# An antibody Fv against an H-NS-like C-terminal domain-containing protein

The target is the DNA-binding protein H-NS-like C-terminal domain-containing protein from Chromatiales.

Target sequence: MSQFDVKNLSADELKKLVNDAEQALRERSKQRVMELRREAEALANELNTSVADIFGLEKGSKQAGKKLPAKYMNPANPSQTWSGRGKRPNWLVDELNKGKKLEDFRI

Starting Fv, numbered sequentially along each chain: VH: EVQLVQSGAEVKKPGESLKISCKGSGYSFAKYLIGWVRQMPGKGLEWMGIIFPLNSIIRYSPSFQGQVTISADKSISTAYLQWSSLKASDTAMYYCARLQYIGEVYVSDIWGQGTMVTVSS VL: DIQMTQSPSTLSASVGDRVTITCRASQSISKNLAWYQQRPGKAPKLLIYKASILASGVPSRFSGSGSGTEFTLTISSLQPDDFATYYCQHFYFAGLRATFGQGTKVEIK

Co-folded model of the target and the binder:
């Protein structure tokens, strides 16, 4: 992969490439707000300036963890979600202990 | 006071793009689901889709999937409804509504005033 | 998807009349049904949720009943402000989407 020349792509192929790249970035976890803030942070770092207002968020462009799409959501607090993978979050365990069923939270 | 204020009426031609807005105030905007509803002239209400602004969870009704784009910018408390290429059949009133979870159901408790979109040659 | 069917589509009534509107779901939705009022030229307004619970600020002349597939909205004594179109609605959590009935227009005779 010694060179990648986007000028050899049609307009439709270029649009698809951009869309596919954007989709991949969204699915890496961390929200779109993190993408915009990371661009600002990266630019600030490149210019060797302070990023205290951004720096406290996430350092993990590649160190940012991936975030899988939510499959489950707490209807009483939609910020509480779960991808369905890994350890069940505490909010879900608490609801299941109250007698709710996993399917009650599937969106 | 809690309210949703929508952008003004639009007159467009087929094939043009359009993005209309719904700005929330008086409450923690990002923490509530926002739904979009279409009402064609003289017709009933149709659910289009929903967004949770805090984490951008989006769901579309099947008939609107791929027809519109729902988005939000929580930093300015605004949700959006967007078309890449309008059709004459998109002529309608569009409402946004906040969903409230109460009594173990979701209801649309606050509605925007509506945005009339007219698409004609 | 669940279909919501209202009847009648239009009704004419006088101030003081008792008005009843029905909504039928194509399958059981338990009590997960809401009613909305839309006055001419205005946005919809929540009247009733969970089939029978009045939303805040809604006059007591409005009532709702039903469960499963059959639901009614009743206005015990029609007032001039009640000239509007009424919609029933069911919200699906498992898709984060809703379905409305086609609406019932209440006209002052």
């Amino acid at each position: 992969m010694s060179q990648f020349d986007v000028k050899n792509l049609s307009a439709d192929e270029l649009k698809k490439l951009v869309n596919d790249a954007e989709q991949a970035l969204r699915e890496r976890s961390k929200q779109r707000v993190m993408e915009l803030r990371r661009e600002a942070e990266a630019l600030a770092n490149e210019l060797n300036t302070s990023v205290a207002d951004i720096f406290g968020l996430e350092k993990g462009s590649k160190q940012a963890g991936k975030k899988l799409p939510a499959k489950y959501m707490n209807p009483a607090n939609p910020s509480q979600t779960w991808s369905g993978r890994g350890k069940r979050p505490n909010w879900l365990v608490d609801e299941l202990n109250k007698g709710k069923k996993l399917e009650d939270f599937r969106i | 006071e809690v309210q949703l204020v929508q952008s003004g009426a639009e007159v467009k031609k087929p094939g043009e793009s359009l993005k209309i807005s719904c700005k929330g105030s008086g409450y923690s905007f990002a923490k509530y689901l926002i739904g979009w509803v279409r009402q064609m002239p003289g017709k009933g209400l149709e659910w289009m889709g929903i967004i949770f602004p805090l984490n951008s969870i989006i769901r579309y009704s099947p008939s609107f999937q791929g027809q519109v784009t729902i988005s939000a910018d929580k930093s300015i408390s605004t949700a959006y409804l967007q078309w890449s290429s309008l059709k004459a059949s998109d002529t309608a009133m569009y409402y946004c509504a906040r969903l409230q979870y109460i009594g173990e159901v979701y209801v649309s408790d606050i509605w925007g005033q509506g945005t009339m979109v007219t698409v004609s040659s | 998807d669940i279909q919501m069917t209202q009847s009648p589509s239009t009704l004419s009534a006088s101030v003081g009349d008792r008005v009843t509107i029905t909504c039928r779901a194509s399958q059981s939705i338990s009590k997960n049904l809401a009613w909305y009022q839309q006055r001419p030229g205005k946005a919809p307004k929540l009247l009733i949720y969970k089939a029978s619970i009045l939303a805040s600020g809604v006059p007591s002349r409005f009532s709702g009943s039903g469960s499963g597939t059959e639901f009614t909205l009743t206005i015990s004594s029609l007032q001039p402000d009640d000239f509007a179109t009424y919609y029933c609605q069911h919200f699906y959590f498992a898709g984060l989407r809703a379905t409305f009935g086609q609406g019932t227009k209440v006209e002052i005779k």

All structures are computed models, and whether a mutation strengthens, weakens or maintains binding is likewise predicted rather than measured.

## CDR-H2 and CDR-H3

The first candidate carries VH Asn55Ser, at a CDR-H2 position that only grazes target Pro78 and Thr81. It ranks level with the starting design, which remains the reference. The serine makes no lasting contact, and VL Phe93 loses its packing against target Asp104. Neither loss appears to matter much.

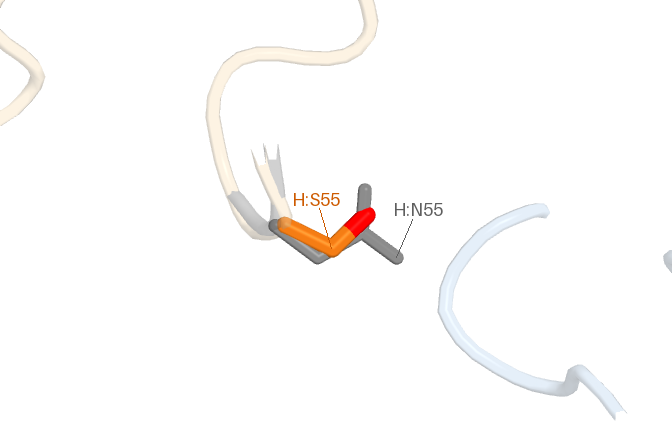
VH Asn55Ser, with no target residue near enough to draw; close-ups show the old side chain in gray, the new one in orange and target residues in blue. Each close-up shows one of several predicted models, with close polar atoms joined by dashes; the text counts only contacts that most of the models share.

VH Tyr106Asp replaces a CDR-H3 tyrosine that lies against target Pro75 and hydrogen-bonds to its backbone. Predicted affinity decreases sharply, and no reliable binding mode emerges. Aromatic faces pair well with proline rings, and a short carboxylate probably supplies neither that surface nor a donor for the backbone.

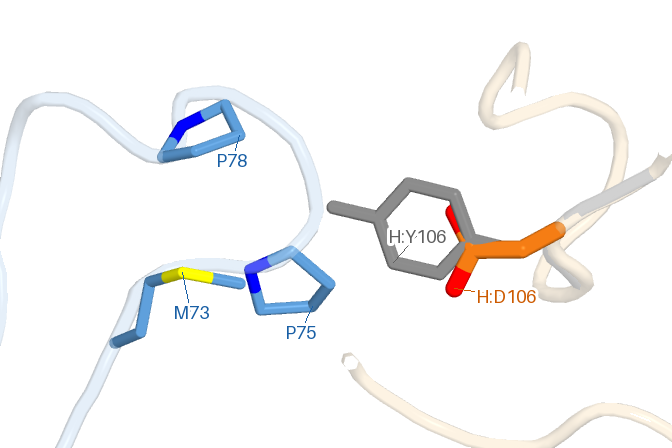
VH Tyr106Asp, shown with target Met73, Pro75 and Pro78.

In CDR-H2, VH Ile57Ala shortens a side chain that rests on Ile107, the target's C-terminal residue. The candidate ranks lower. Alanine no longer reaches the target, and VL Phe93 leaves target Asp104, although VH Leu33 now meets target Pro78. The lost hydrophobic contact is the likely cost.

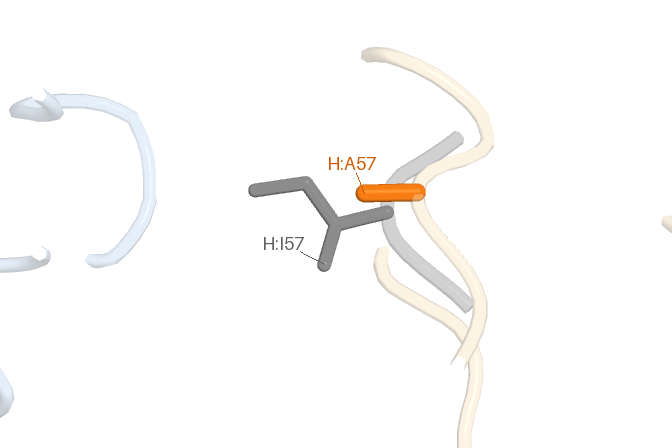
VH Ile57Ala, with no target residue close enough to be drawn.

VH Ser56Asp puts a charge on the adjacent residue, which has no steady contact with the target. The predicted effect is neutral. The aspartate finds no partner either, suggesting that this position lies outside the working interface.

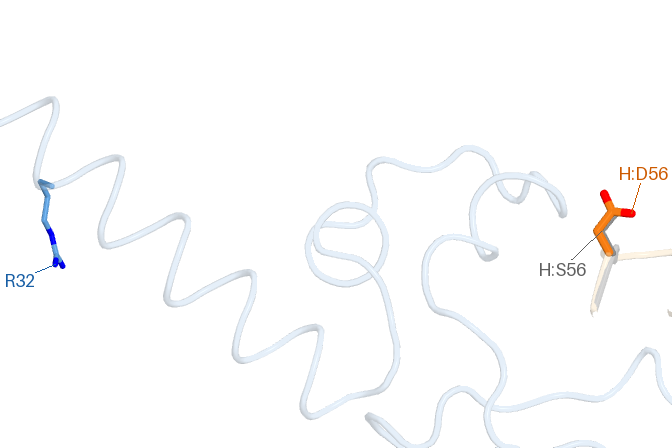
VH Ser56Asp, shown with target Arg32.

VH Tyr101Arg exchanges the CDR-H3 ring that covers target Pro75 and Ala76 for a flexible cation. This candidate ranks far lower and cannot be placed on the target with confidence. Proline and alanine offer no charge for arginine to pair with, so the patch seems to call for a broad, uncharged surface.

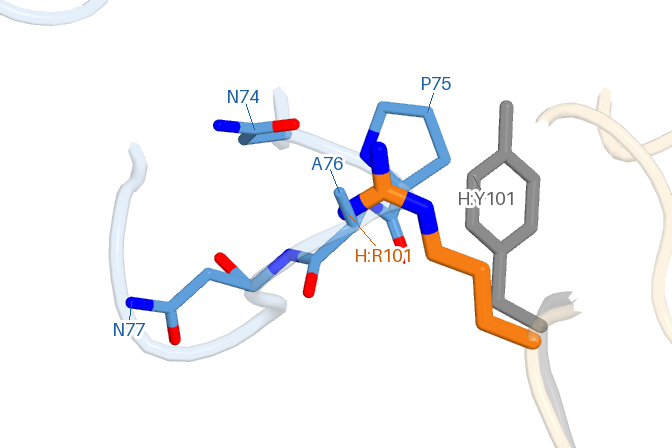
VH Tyr101Arg beside target Asn74, Pro75, Ala76 and Asn77.

## Around target Met73 and Pro78

The next candidate combines VH Leu33Val + VH Ser56Glu + VL Leu96Ile. VH Leu33, in CDR-H1, brushes target Met73, VH Ser56 is free, and VL Leu96, in CDR-L3, sits against target Met73 and Ile107. The predicted effect is strongly negative, and the modelled complex is uncertain. Both leucines become β-branched residues, which may fit poorly around the methionine, but no single mutation can be blamed from this result.

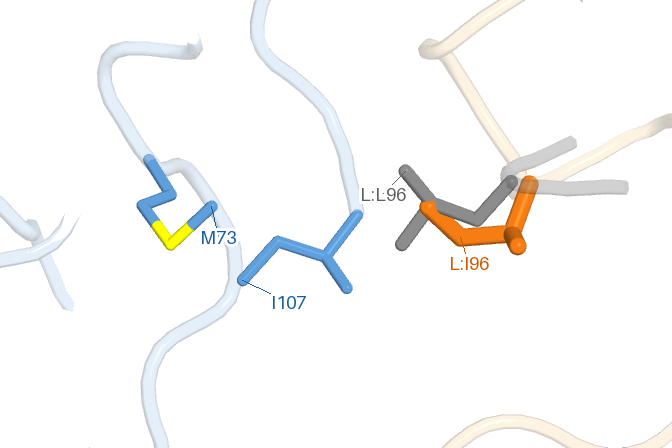
VL Leu96Ile, shown with target Met73 and Ile107.

VH Leu33Val alone tests the side chain that lightly touches target Met73. Predicted affinity decreases, though less than with the triple mutation. Valine has no steady contact and the Fv shifts on the target, so even the leucine's marginal reach may help to seat it. This mutation plausibly explains part of the preceding loss.

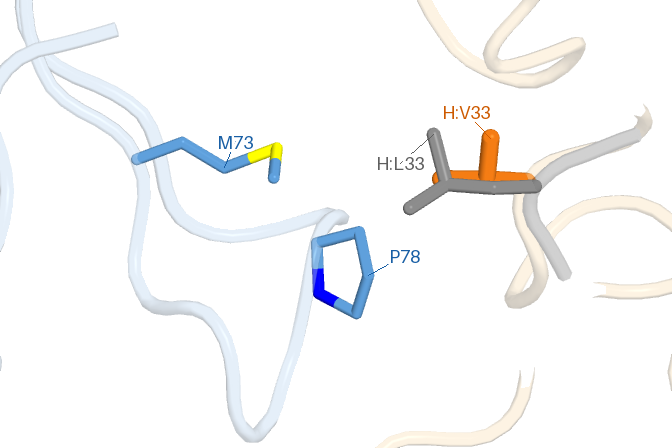
VH Leu33Val, shown with target Met73 and Pro78.

VH Phe52Trp enlarges the CDR-H2 ring that lies over target Pro78 and Ser79. The candidate ranks much lower, with no dependable model of the complex. Aromatic character alone is evidently insufficient, and the larger indole may not fit the space that the phenyl ring fills.

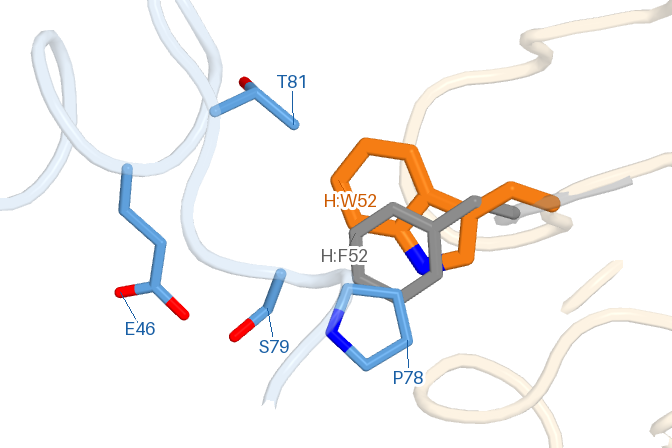
VH Phe52Trp among target Glu46, Pro78, Ser79 and Thr81.

VH Leu33Tyr + VH Phe52Leu + VH Ser56Thr alters the light contact with target Met73, the ring over target Pro78 and Ser79, and the free serine. Again predicted affinity falls steeply, and the binding mode is unresolved. Losing the flat ring at VH 52 is a reasonable suspect, but the bulk or hydroxyl of VH Tyr33 could also interfere.

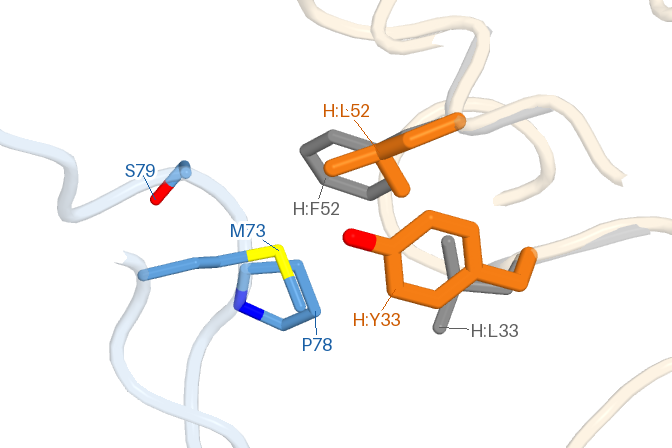
VH Phe52Leu and VH Leu33Tyr, shown with target Met73, Pro78 and Ser79.

VH Leu33Phe + VH Asn55Leu changes two residues with only glancing contacts, the first to target Met73 and the second to target Pro78 and Thr81. The candidate ranks higher and becomes the reference. VH Phe33 packs against both target Met73 and Pro78, while VH Leu55 settles on target Ser79. VH Ile57 disengages from target Ile107, and VL Phe93 from target Asp104. Fuller nonpolar coverage of this target loop probably outweighs those losses, although the share of each mutation is unknown.

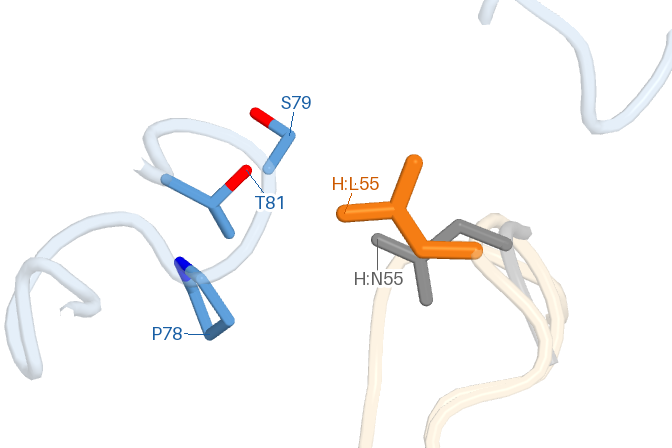
VH Asn55Leu, shown with target Pro78, Ser79 and Thr81.

## CDR-L3 and the target loop from Pro75 to Ser79

VL Leu96Ile now appears on its own, at a residue that in the new reference lies against target Ile107. The predicted effect is negative. Isoleucine keeps that contact and VH Ile57 regains its own with the same residue, but a hydrogen bond from VH Ser77 to target Asn48 disappears. The different branching may nudge the whole Fv, though the local contacts do not explain the result.

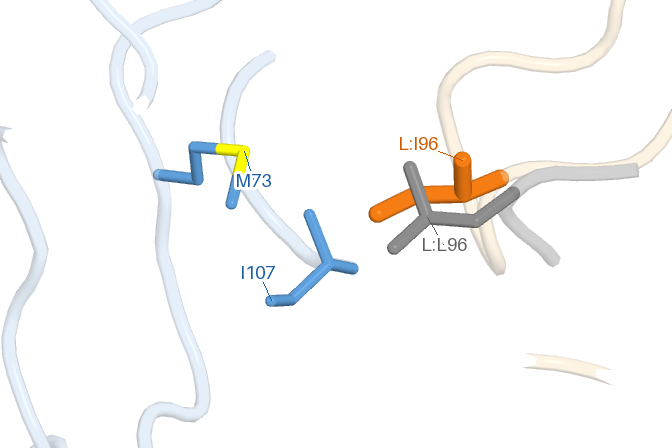
VL Leu96Ile, shown with target Met73 and Ile107.

VH Tyr101Trp places a larger ring where tyrosine covers target Pro75 and Ala76. Predicted affinity is essentially unchanged, and the reference keeps its tyrosine. Tryptophan lies on the same two residues. Taken with the arginine result, this suggests that the site needs an aromatic face but accepts either size.

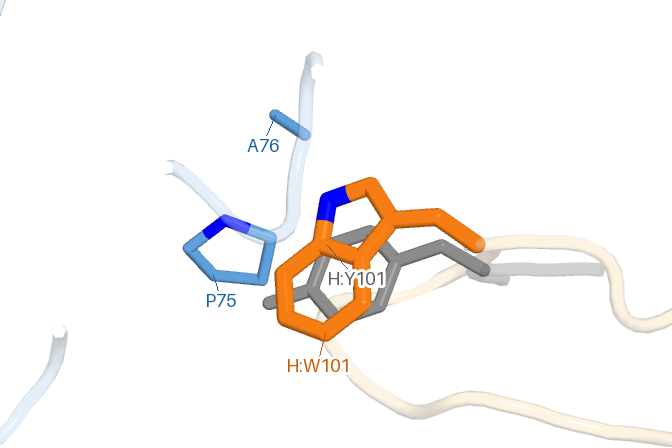
VH Tyr101Trp against target Pro75 and Ala76.

VH Leu54Glu introduces a carboxylate at a CDR-H2 position that rests on target Thr49. Predicted affinity increases, and the mutation is carried forward. The glutamate hydrogen-bonds to target Ser79, as VH Lys31 now does too, while VH Phe29 and Ala30 give up their contacts with target Asn48. Polar partners for the serine, next to the existing packing, seem to be worth more than the contacts around target Asn48 and Thr49.

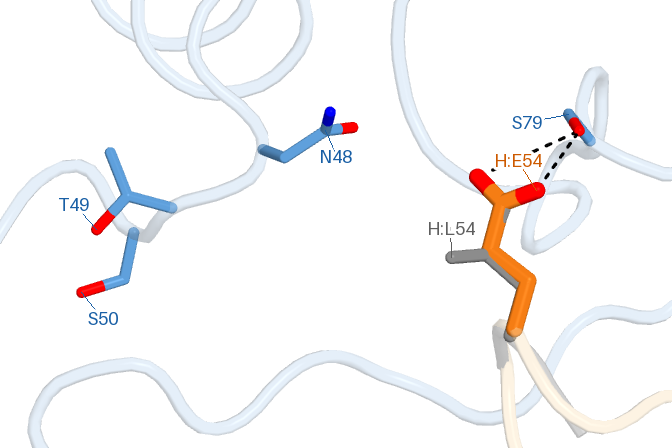
VH Leu54Glu, shown with target Asn48, Thr49, Ser50 and Ser79.

VH Phe33Leu + VH Leu55Asn + VH Gln100Lys restores two starting residues and changes a CDR-H3 glutamine that has no lasting contact. In the reference, VH Phe33 covers target Met73 and Pro78, and VH Leu55 covers target Ser79. The candidate ranks lower. VH Leu33 and Lys100 make no steady contact, VH Asn55 merely skims target Pro78 and Thr81, and VH Lys31 loses its bond to target Ser79. VH Ile57 returns to target Ile107 without making up the difference. This supports the value of the phenylalanine and leucine as a pair, though the lysine may also contribute to the loss.

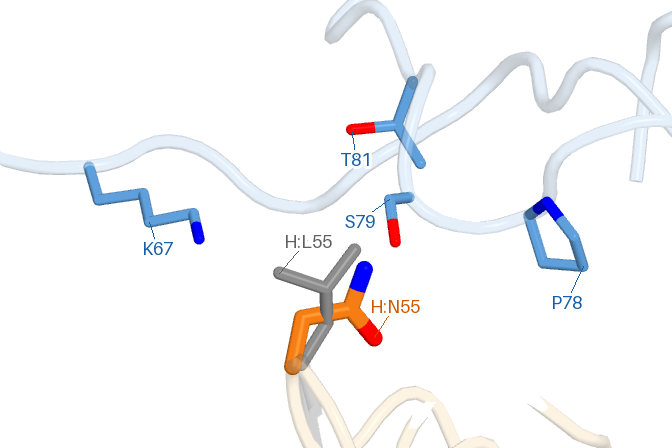
VH Leu55Asn, shown with target Lys67, Pro78, Ser79 and Thr81.

## The target's C-terminus and the CDR-H3 contacts

VH Tyr101Trp + VL Tyr92Lys + VL Ala94Arg involves both chains. VH Tyr101 covers target Pro75 and Ala76; in CDR-L3, VL Tyr92 has no steady contact and VL Ala94 just reaches target Arg106 and Ile107. The predicted effect is positive, and all three mutations enter the reference.

VL Arg94 forms a salt bridge with target Glu103 and packs along target Arg106, despite the nearness of like charges. VL Phe93 also gains contact with target Arg106. VH Trp101 keeps the tyrosine's contacts, and VL Lys92 stays free. Since the tryptophan alone was neutral earlier, the arginine is the likeliest source of the gain, but it is not tested apart from the lysine.

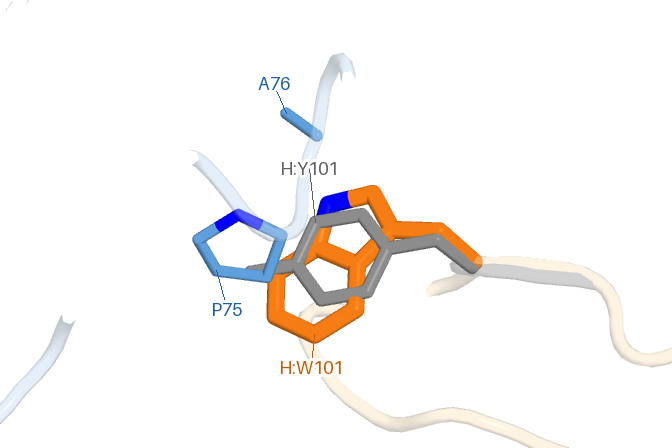
VH Tyr101Trp, shown with target Pro75 and Ala76.

VH Phe33Met + VH Arg59Met + VH Tyr106Phe replaces the ring on target Met73 and Pro78, a CDR-H2 arginine that grazes target Ala70 and Ile107, and the tyrosine bonded to the backbone of target Pro75. Predicted affinity decreases greatly. VH Met33 retains only a faint contact with target Met73, and VH Phe106 still lies on target Pro75 but lacks the hydroxyl for the hydrogen bond. New packing by VH Met59 on target Ile107 and by VL Phe93 on target Asp104 does not compensate. The losses at VH 33 and 106 are both plausible causes and cannot be separated here.

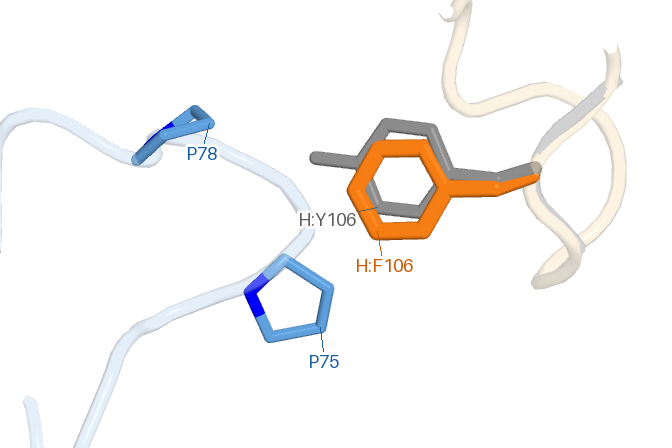
VH Tyr106Phe, shown with target Pro75 and Pro78.

Within CDR-H3, VH Trp101Tyr + VH Glu104Gly changes the ring over target Pro75 and Ala76 and removes a glutamate that lightly touches target Lys100. The candidate ranks about the same, so the reference stands. Tyrosine covers the same patch, and glycine makes no steady contact. The two rings again look interchangeable, and the glutamate seems to add little.

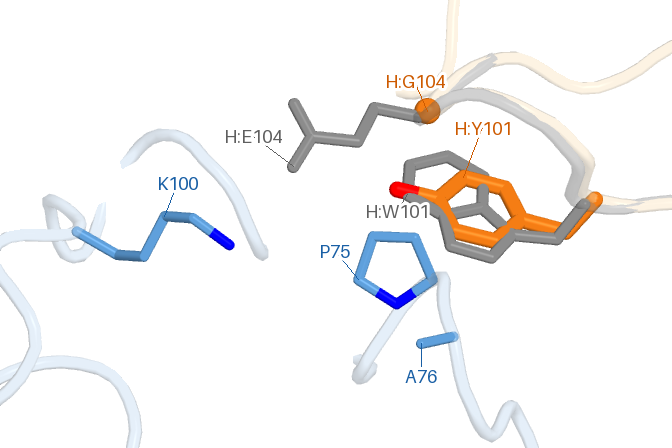
VH Trp101Tyr and VH Glu104Gly, shown with target Pro75, Ala76 and Lys100.

## The assembled interface

The best design carries VH Leu33Phe + VH Leu54Glu + VH Asn55Leu + VH Tyr101Trp + VL Tyr92Lys + VL Ala94Arg. It ranks far higher than the starting Fv, and its interface is predicted with confidence.

Final sequence: VH: EVQLVQSGAEVKKPGESLKISCKGSGYSFAKYFIGWVRQMPGKGLEWMGIIFPELSIIRYSPSFQGQVTISADKSISTAYLQWSSLKASDTAMYYCARLQWIGEVYVSDIWGQGTMVTVSS VL: DIQMTQSPSTLSASVGDRVTITCRASQSISKNLAWYQQRPGKAPKLLIYKASILASGVPSRFSGSGSGTEFTLTISSLQPDDFATYYCQHFKFRGLRATFGQGTKVEIK

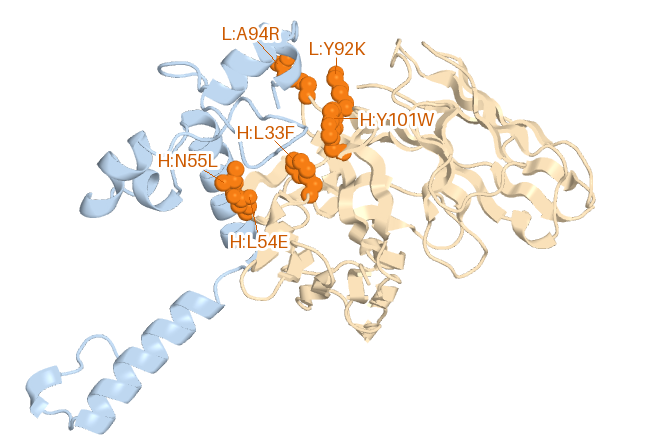
The whole final complex, with the target in pale blue, the binder in pale orange and the side chains that differ from the start as orange spheres.

The predictions favor aromatic coverage of the target loop from Met73 to Ser79. Target Pro75 is best met by tyrosine or tryptophan at VH 101, together with VH Tyr106, which adds a backbone hydrogen bond. Target Pro78 is served by phenylalanines at VH 33 and 52, the former also reaching target Met73. At target Ser79, the preferred arrangement combines packing from VH Leu55 with hydrogen bonds from VH Glu54 and Lys31.

At the target's C-terminus, the models favor leucine at VL 96 against target Ile107, and a design with arginine at VL 94 reaching target Glu103. VL Phe93, which is never varied, links this region to target Met73 and Pro75.

The predictions argue against charged replacements for the rings on target Pro75, tryptophan at VH 52, valine at VH 33 and isoleucine at VL 96. Trimming VH Ile57 is also unfavorable, at least while it contacts target Ile107. Charge appears most useful beside the nonpolar contacts, where it has a specific partner on the target.